Client: My target is a type II toxin-antitoxin mRNA interferase toxin of the RelE/StbE family, from Chloroflexota, possibly just one domain. The site is a mostly helical surface beside a strand.

Target: MPHRIEISPSAGKDLKRLPLQVCERLEADILALADDPYPKGVHKIQGTQRAYRIRIGSYRIVYEVYKEQQVVVILRVARRSKSTYKGI

Starting nanobody: QVQLVESGGGLVQPGRSLRLSCAASGYTSEILFMAWYRQAPGKQRELVASINIDGNTRYADSVKGRFTISRDNGKNTVYLQMNSLKPEDTAVYYCNVWFQNYWGQGTQVTVSS

Structure prediction before any mutation:
Amino acid sequence: MPHRIEISPSAGKDLKRLPLQVCERLEADILALADDPYPKGVHKIQGTQRAYRIRIGSYRIVYEVYKEQQVVVILRVARRSKSTYKGI
Amino acid sequence: QVQLVESGGGLVQPGRSLRLSCAASGYTSEILFMAWYRQAPGKQRELVASINIDGNTRYADSVKGRFTISRDNGKNTVYLQMNSLKPEDTAVYYCNVWFQNYWGQGTQVTVSS
């Protein structure tokens, strides 16, 4: 059975700031994590037990996978170049 | 646990209107995104319209100018006003909460002379 997707409070705040068109595009790829939480291109976040990140276009999605509970918790949705320290 | 209950479907003649409602219950946090999908027999489910908590909307090209999505955040209810209905609008209509994968059981809309 597929995993359940949960949106953390911090990811909810991230999503509320995005244009609806962007959320529409992200929704399909985030839901795909329910069926395959380890898609091609996934990176396990070093120093964590169950956190991962993927890239969807110009966005980075950080999430945790709880295999026993069959849940994926979306932790952050951030634009890769937004508010970077580079150059400033 | 979140439940979604659609209502307002039926059999109508072409050119008529219907208003669908979907009430969400059992939630413990605000619902950020709600959407209407439809699925005709033998076809893939397709996005019809979406609305965010601030009332911004988007529509499939096939329904623009005829359908209007709205929501009542106080009731966690989403509506779909369907005007100028055509036979190709015949489908089961489902409401959905994005990112949390909550689906209703659907309401049948049949447009036929």

Consultant: All structures here are modelled, and every binding verdict is a prediction drawn from them, not a measurement. Numbering is sequential along each chain, with no antibody scheme. Edited residues always belong to the binder.

Client: The first round puts phenylalanine in place of Ser29 in CDR1, which has no steady contact, and leucine in place of Trp98 in CDR3, which lies against target Leu20, Cys23, Glu24 and Glu27. What happens to the interaction?

Consultant: It is predicted to loosen greatly. No reliable pose emerges, so contacts cannot tell us which edit is responsible.

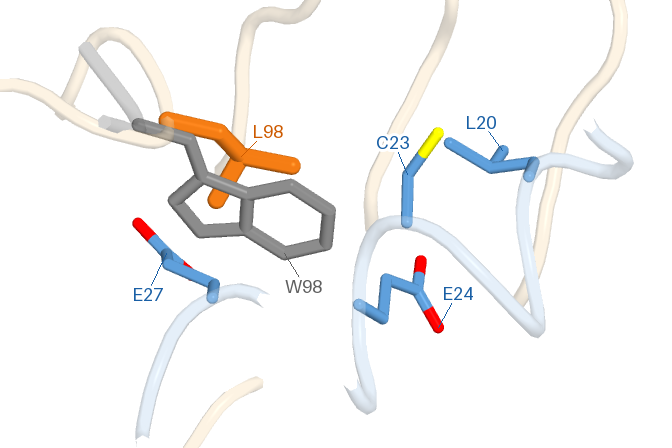
Leucine in place of Trp98 near target Leu20, Cys23, Glu24 and Glu27, with the old side chain gray, the new orange and the target blue. These views use one predicted model apiece and draw its polar contacts as dashes; a bond that most other predictions lack is treated as absent in the text.

Client: Next comes tryptophan in place of Thr57 in CDR2, which grazes target Leu20, and lysine in place of Asn96 in CDR3, which has no steady partner. An upgrade?

Consultant: Yes, a predicted upgrade, and both enter the working design. Trp57 still only grazes, but Lys96 forms a salt bridge with target Glu27, and binder Phe99 gains target Leu26. The charge pairing probably helps, though this round cannot separate the edits.

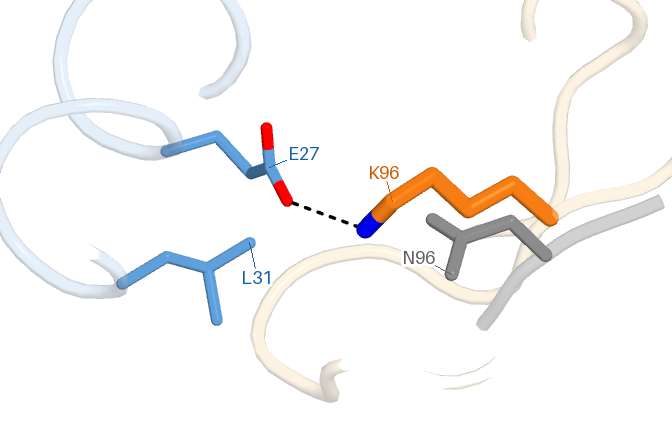
Lysine in place of Asn96, near target Glu27 and Leu31.

Client: Binder Arg58 in CDR2 touches target Leu20 and Gln21 and pairs with Glu24. Binder Phe99 in CDR3 contacts target Ile7, Leu15, Cys23, Leu26, Glu27 and Ile30, with a backbone hydrogen bond to Glu27. Is asparagine in place of Arg58, with methionine in place of Phe99, a gain or a loss?

Consultant: A large predicted loss, with no trustworthy pose. Removing a salt bridge and a well-packed ring together may explain it.

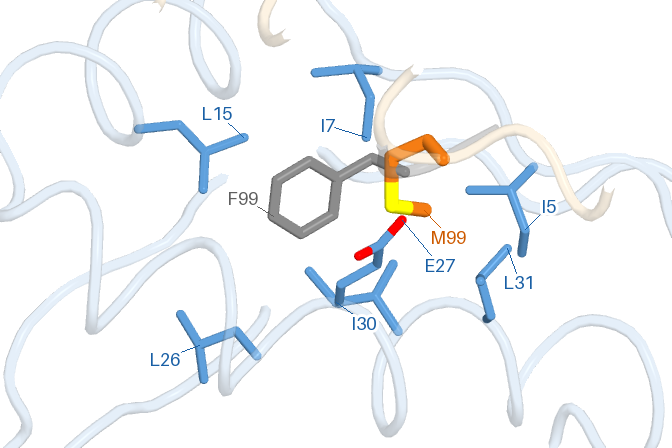
Methionine in place of Phe99, near target Ile7, Leu15, Glu27 and Ile30.

Client: Does glutamine in place of Asn101, a CDR3 residue that brushes target Leu31, make the binder stick better?

Consultant: Yes, predicted binding improves, and the working design keeps it. Gln101 hydrogen-bonds to the backbone of target His3 and Ile5 and rests against Arg4 and Ile5. Its extra methylene probably lets the amide reach the strand.

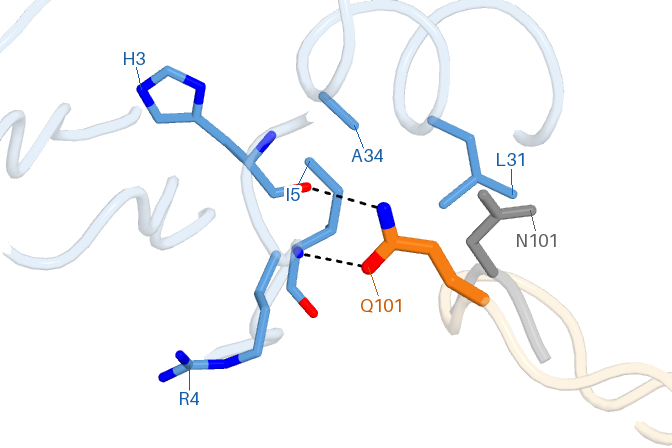
Glutamine in place of Asn101, near target His3, Arg4, Ile5 and Leu31.

Client: Should I prioritize serine in place of Asn56, which skims target Leu20 from CDR2, with leucine in place of Phe99, the ring against target Ile7, Leu15 and Ile30?

Consultant: No, predicted binding falls. Ser56 still skims. Leu99 keeps the backbone bond but packs only against target Ile7 and Leu31, and nearby contacts rearrange. Leucine probably fills this hydrophobic patch less fully.

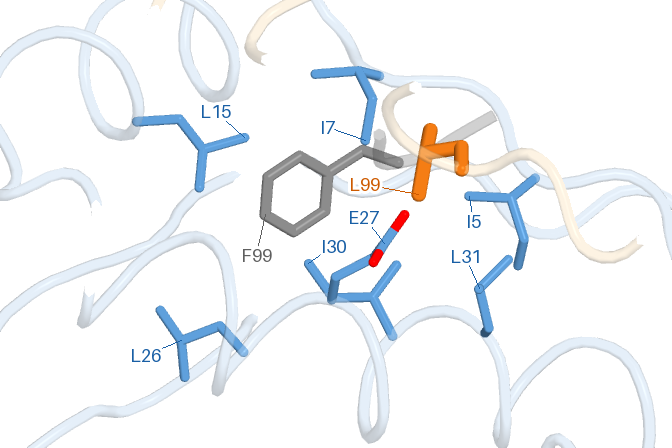
Leucine in place of Phe99, near target Ile7, Leu15, Ile30 and Leu31.

Client: Binder Phe33 in CDR1 covers target Leu15, Leu20 and Cys23, sharing the last two with binder Trp98. What does tryptophan in place of Phe33, with methionine in place of Trp98, do to the interaction?

Consultant: The modelled interaction loosens sharply. Met98 keeps the old partners, but Trp33 retains only target Leu20, and binder Gln101 loses its strand packing. The larger ring may fit poorly, though neither edit is isolated.

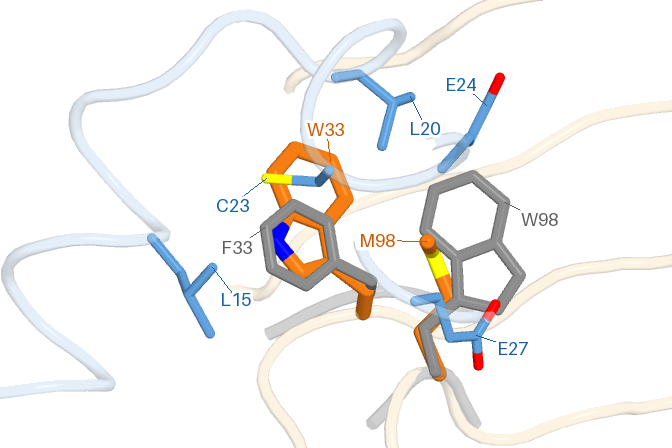
Tryptophan in place of Phe33 and methionine in place of Trp98, near target Leu15, Leu20 and Cys23.

Client: Is tyrosine in place of Phe33, on that same patch, with aspartate in place of Asn56, at the fringe of target Leu20, an upgrade?

Consultant: No, a large predicted downgrade. Tyr33 keeps the packing and adds a hydrogen bond to the target's Leu15 backbone, while Asp56 stays peripheral. These contacts do not explain the drop.

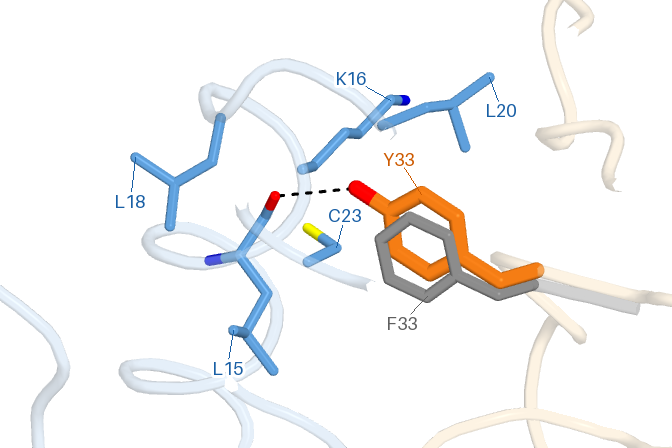
Tyrosine in place of Phe33, near target Leu15, Leu20 and Cys23.

Client: Both of those interface phenylalanines touch target Leu15 and Cys23. Would leucine in place of Phe33 and isoleucine in place of Phe99 be a gain or a loss?

Consultant: A heavy computed loss, without a dependable pose. Hydrophobic character alone may not substitute for the rings' size and shape.

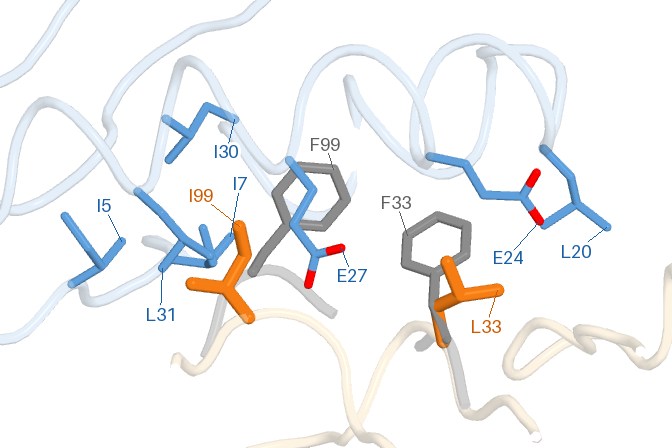
Leucine in place of Phe33 and isoleucine in place of Phe99, near target Ile7, Leu20 and Ile30.

Client: Asn56 only brushes target Leu20. Does aspartate in place of Asn56, alone, improve binding?

Consultant: No, predicted binding stays about level, and the working design retains asparagine. The contact remains marginal. This suggests that Tyr33 drives the drop when the two are paired, perhaps because burying its hydroxyl is costly.

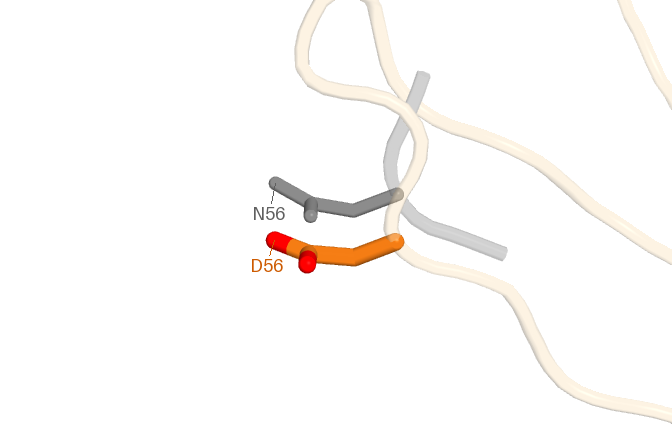
Aspartate in place of Asn56, with no target residue close enough to draw.

Client: Should I prioritize tyrosine in place of Ser50, a CDR2 residue just reaching target Leu20?

Consultant: No, expected binding falls steeply. Tyr50 lies against target Leu20 and hydrogen-bonds to its backbone and to Glu24, but binder Trp98, Phe99 and Gln101 each lose some packing. The added bulk probably displaces more useful contacts.

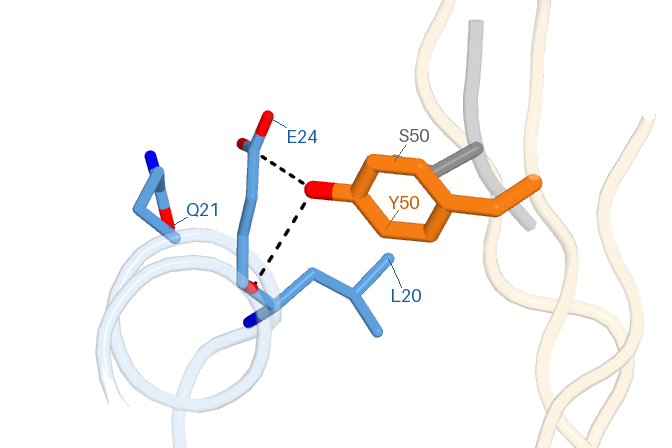
Tyrosine in place of Ser50, near target Leu20, Gln21 and Glu24.

Client: Trp98 spans target Leu20, Cys23, Glu24 and Glu27. How does phenylalanine in place of Trp98 affect the interaction?

Consultant: It loosens in the prediction. Phe98 loses target Leu20, although binder Ser50 gains a hydrogen bond to target Glu24. A single ring seems too small to cover the surface.

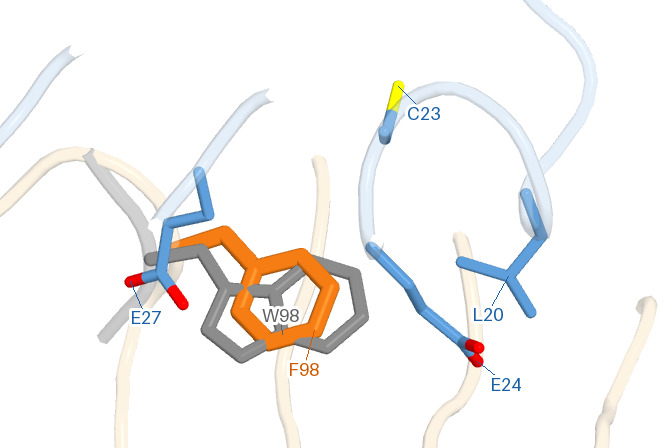
Phenylalanine in place of Trp98, near target Leu20, Cys23, Glu24 and Glu27.

Client: Take arginine in place of Lys96, the partner of target Glu27, with methionine in place of Trp98, on that same surface. An upgrade?

Consultant: No, a predicted downgrade. Arg96 keeps the salt bridge, but Met98 holds only target Glu24 and Glu27, and binder Glu30 loses its bridge to target Lys16. Reduced packing is a plausible cause, with arginine's own effect unresolved.

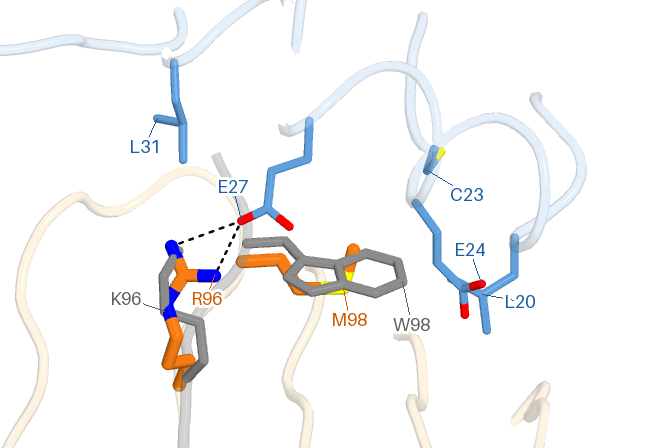
Arginine in place of Lys96 and methionine in place of Trp98, near target Leu20, Glu24 and Glu27.

Client: Now glycine in place of Leu32, which rests on target Gly12 and Lys16 from CDR1, and leucine in place of Asn52, which grazes target Leu20 from CDR2. Gain or loss?

Consultant: A large modelled loss. The pose shifts, Gly32 has no steady contact, and binder Phe33 leaves target Leu20 and Cys23. Target Lys16 meets binder Leu52 and trades its bridge with binder Glu30 for one with Asp54. Leu32 may help set the binder's orientation.

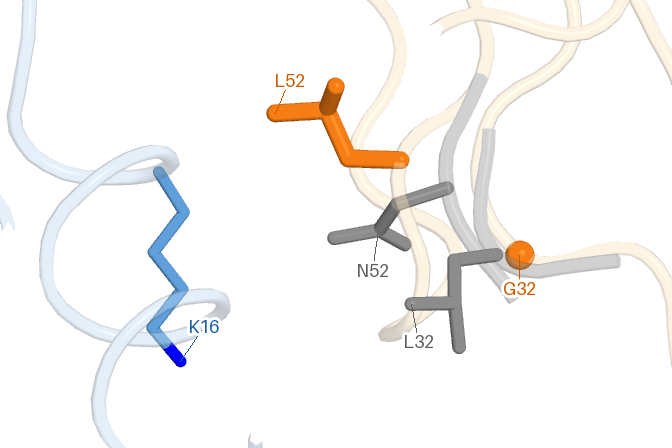
Glycine in place of Leu32 and leucine in place of Asn52 near target Lys16, with the old binder overlaid on the new pose.

Client: Does the binder stick better with leucine in place of Phe33, which covers target Leu15, Leu20 and Cys23, and glycine in place of Ser50, which skims target Leu20?

Consultant: No, predicted binding is much worse. Leu33 keeps only target Cys23, while Gly50 remains marginal. The missing ring is the likelier cause, though glycine could also make the binder more flexible.

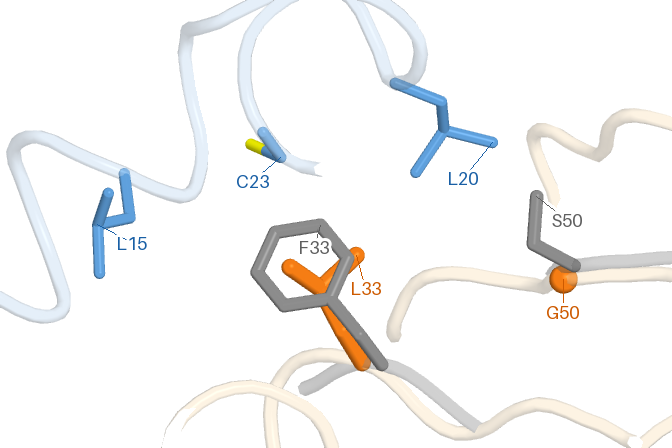
Leucine in place of Phe33 and glycine in place of Ser50, near target Leu15, Leu20 and Cys23.

Client: Should I prioritize tyrosine in place of both Trp98 and Phe99, whose contacts include target Leu20 and Leu26 respectively?

Consultant: No, computed binding drops sharply. Tyr98 loses target Leu20 and Cys23. Tyr99 hydrogen-bonds to the target's Cys23 backbone but stops packing against Cys23 and Leu26. That bond probably cannot repay the lost hydrophobic contact.

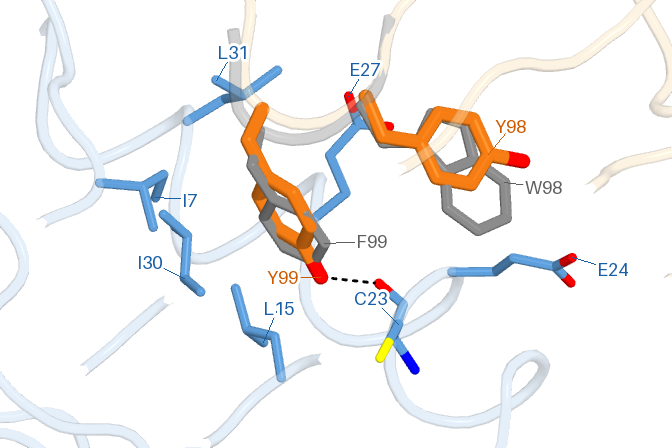
Tyrosine in place of Trp98 and Phe99, near target Ile7, Leu15, Cys23 and Glu27.

Client: What happens to the interaction with tyrosine in place of Phe33, on target Leu15, Leu20 and Cys23, and glycine in place of Asn52, which brushes target Leu20?

Consultant: It is expected to loosen. Tyr33 again keeps its packing and bonds to the target's Leu15 backbone, while Gly52 stays peripheral. This fits a cost for burying the hydroxyl, though the contacts do not explain why the drop is smaller than with Asp56.

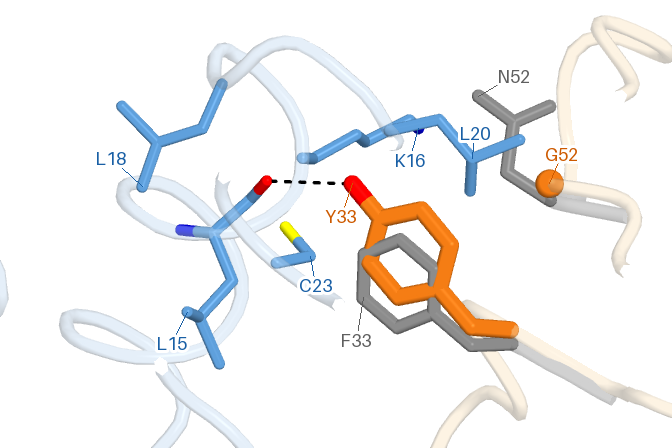
Tyrosine in place of Phe33 and glycine in place of Asn52, near target Leu15, Leu20 and Cys23.

Client: Lys96 pairs with target Glu27. Is restoring asparagine in place of Lys96 an upgrade?

Consultant: No, a predicted downgrade. Asn96 scarcely reaches target Glu27, and packing against target Leu26 and Ile5 disappears. With binder Trp57 still present, this isolates a benefit from lysine, probably through its salt bridge.

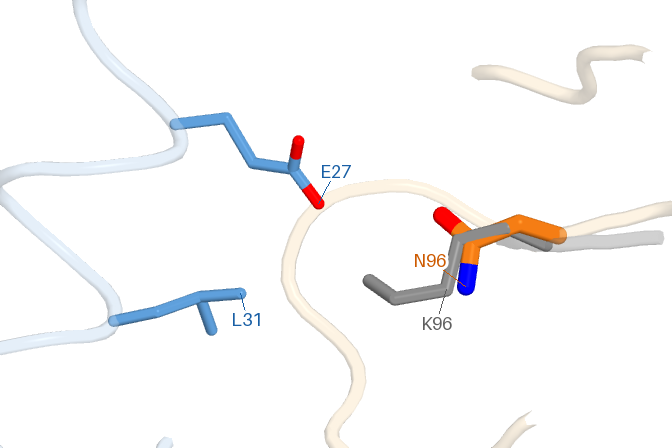
Asparagine in place of Lys96, near target Glu27 and Leu31.

Client: Would asparagine in place of Trp98, the ring over target Leu20, Cys23, Glu24 and Glu27, be a gain or a loss?

Consultant: A large predicted loss. Asn98 merely grazes target Glu27, and neighbouring contacts rearrange. The drop exceeds phenylalanine's, suggesting that this position needs a broad, largely nonpolar face.

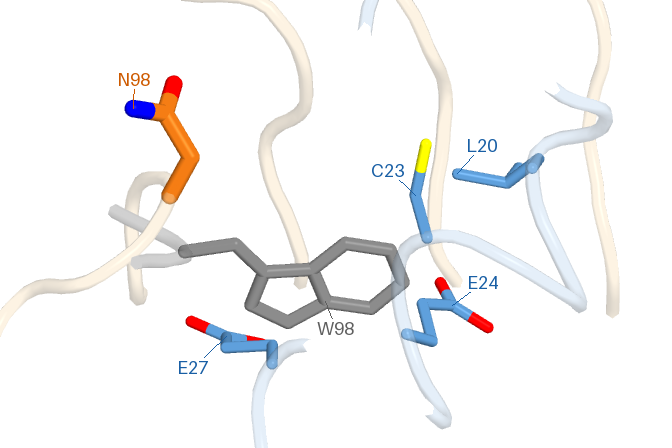
Asparagine in place of Trp98, near target Leu20, Cys23, Glu24 and Glu27.

Client: Does binding improve with threonine in place of Phe99, on the hydrophobic patch around target Ile7 and Ile30, and isoleucine in place of neighbouring Gln100, which brushes target Glu27 and Leu31?

Consultant: No, it is predicted to be far worse, and no credible pose results. Threonine is probably too small and polar for the patch, although either edit could contribute.

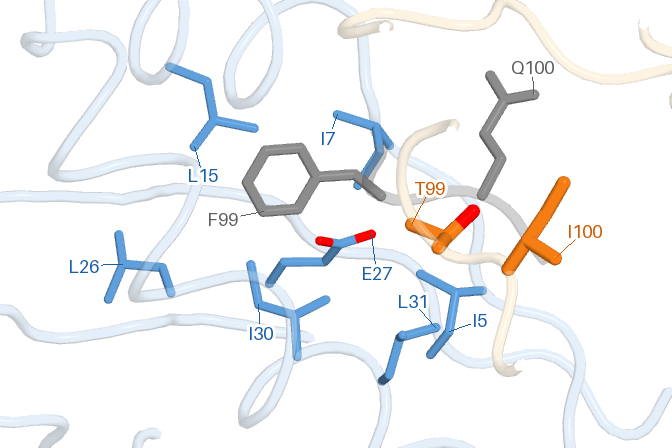
Threonine in place of Phe99 and isoleucine in place of Gln100, near target Ile7, Glu27, Ile30 and Leu31.

Client: Which design comes out best overall?

Consultant: The one carrying Trp57, Lys96 and Gln101. It is predicted to bind far better than the start, with moderate confidence in its interface.

Final nanobody: QVQLVESGGGLVQPGRSLRLSCAASGYTSEILFMAWYRQAPGKQRELVASINIDGNWRYADSVKGRFTISRDNGKNTVYLQMNSLKPEDTAVYYCKVWFQQYWGQGTQVTVSS

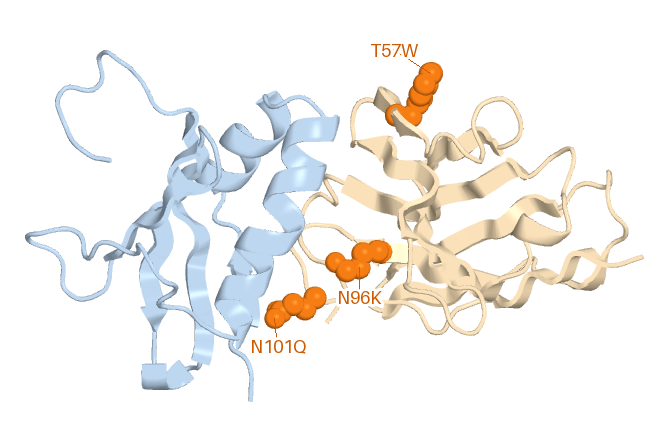
The whole final complex, with the target pale blue, the binder pale orange and side chains that differ from the start as orange spheres.

Client: So what does this target want from a binder?

Consultant: The predictions favor an aromatic core, with binder Phe33 on target Leu15, Leu20 and Cys23, binder Trp98 across target Leu20 to Glu27, and binder Phe99 among target Ile7, Leu15, Leu26 and Ile30. Around it, they favor a positive lysine at binder position 96 facing target Glu27, and a glutamine at 101 long enough to reach the target's strand backbone.

The favored design also keeps salt bridges from binder Glu30 and Arg58 and packing from binder Leu32 and framework Leu47, although their individual worth, like that of Trp57, is untested. The predictions argue against shrinking the core rings, adding hydroxyls to them, or adding bulk at binder positions 33 and 50, even when a new hydrogen bond appears.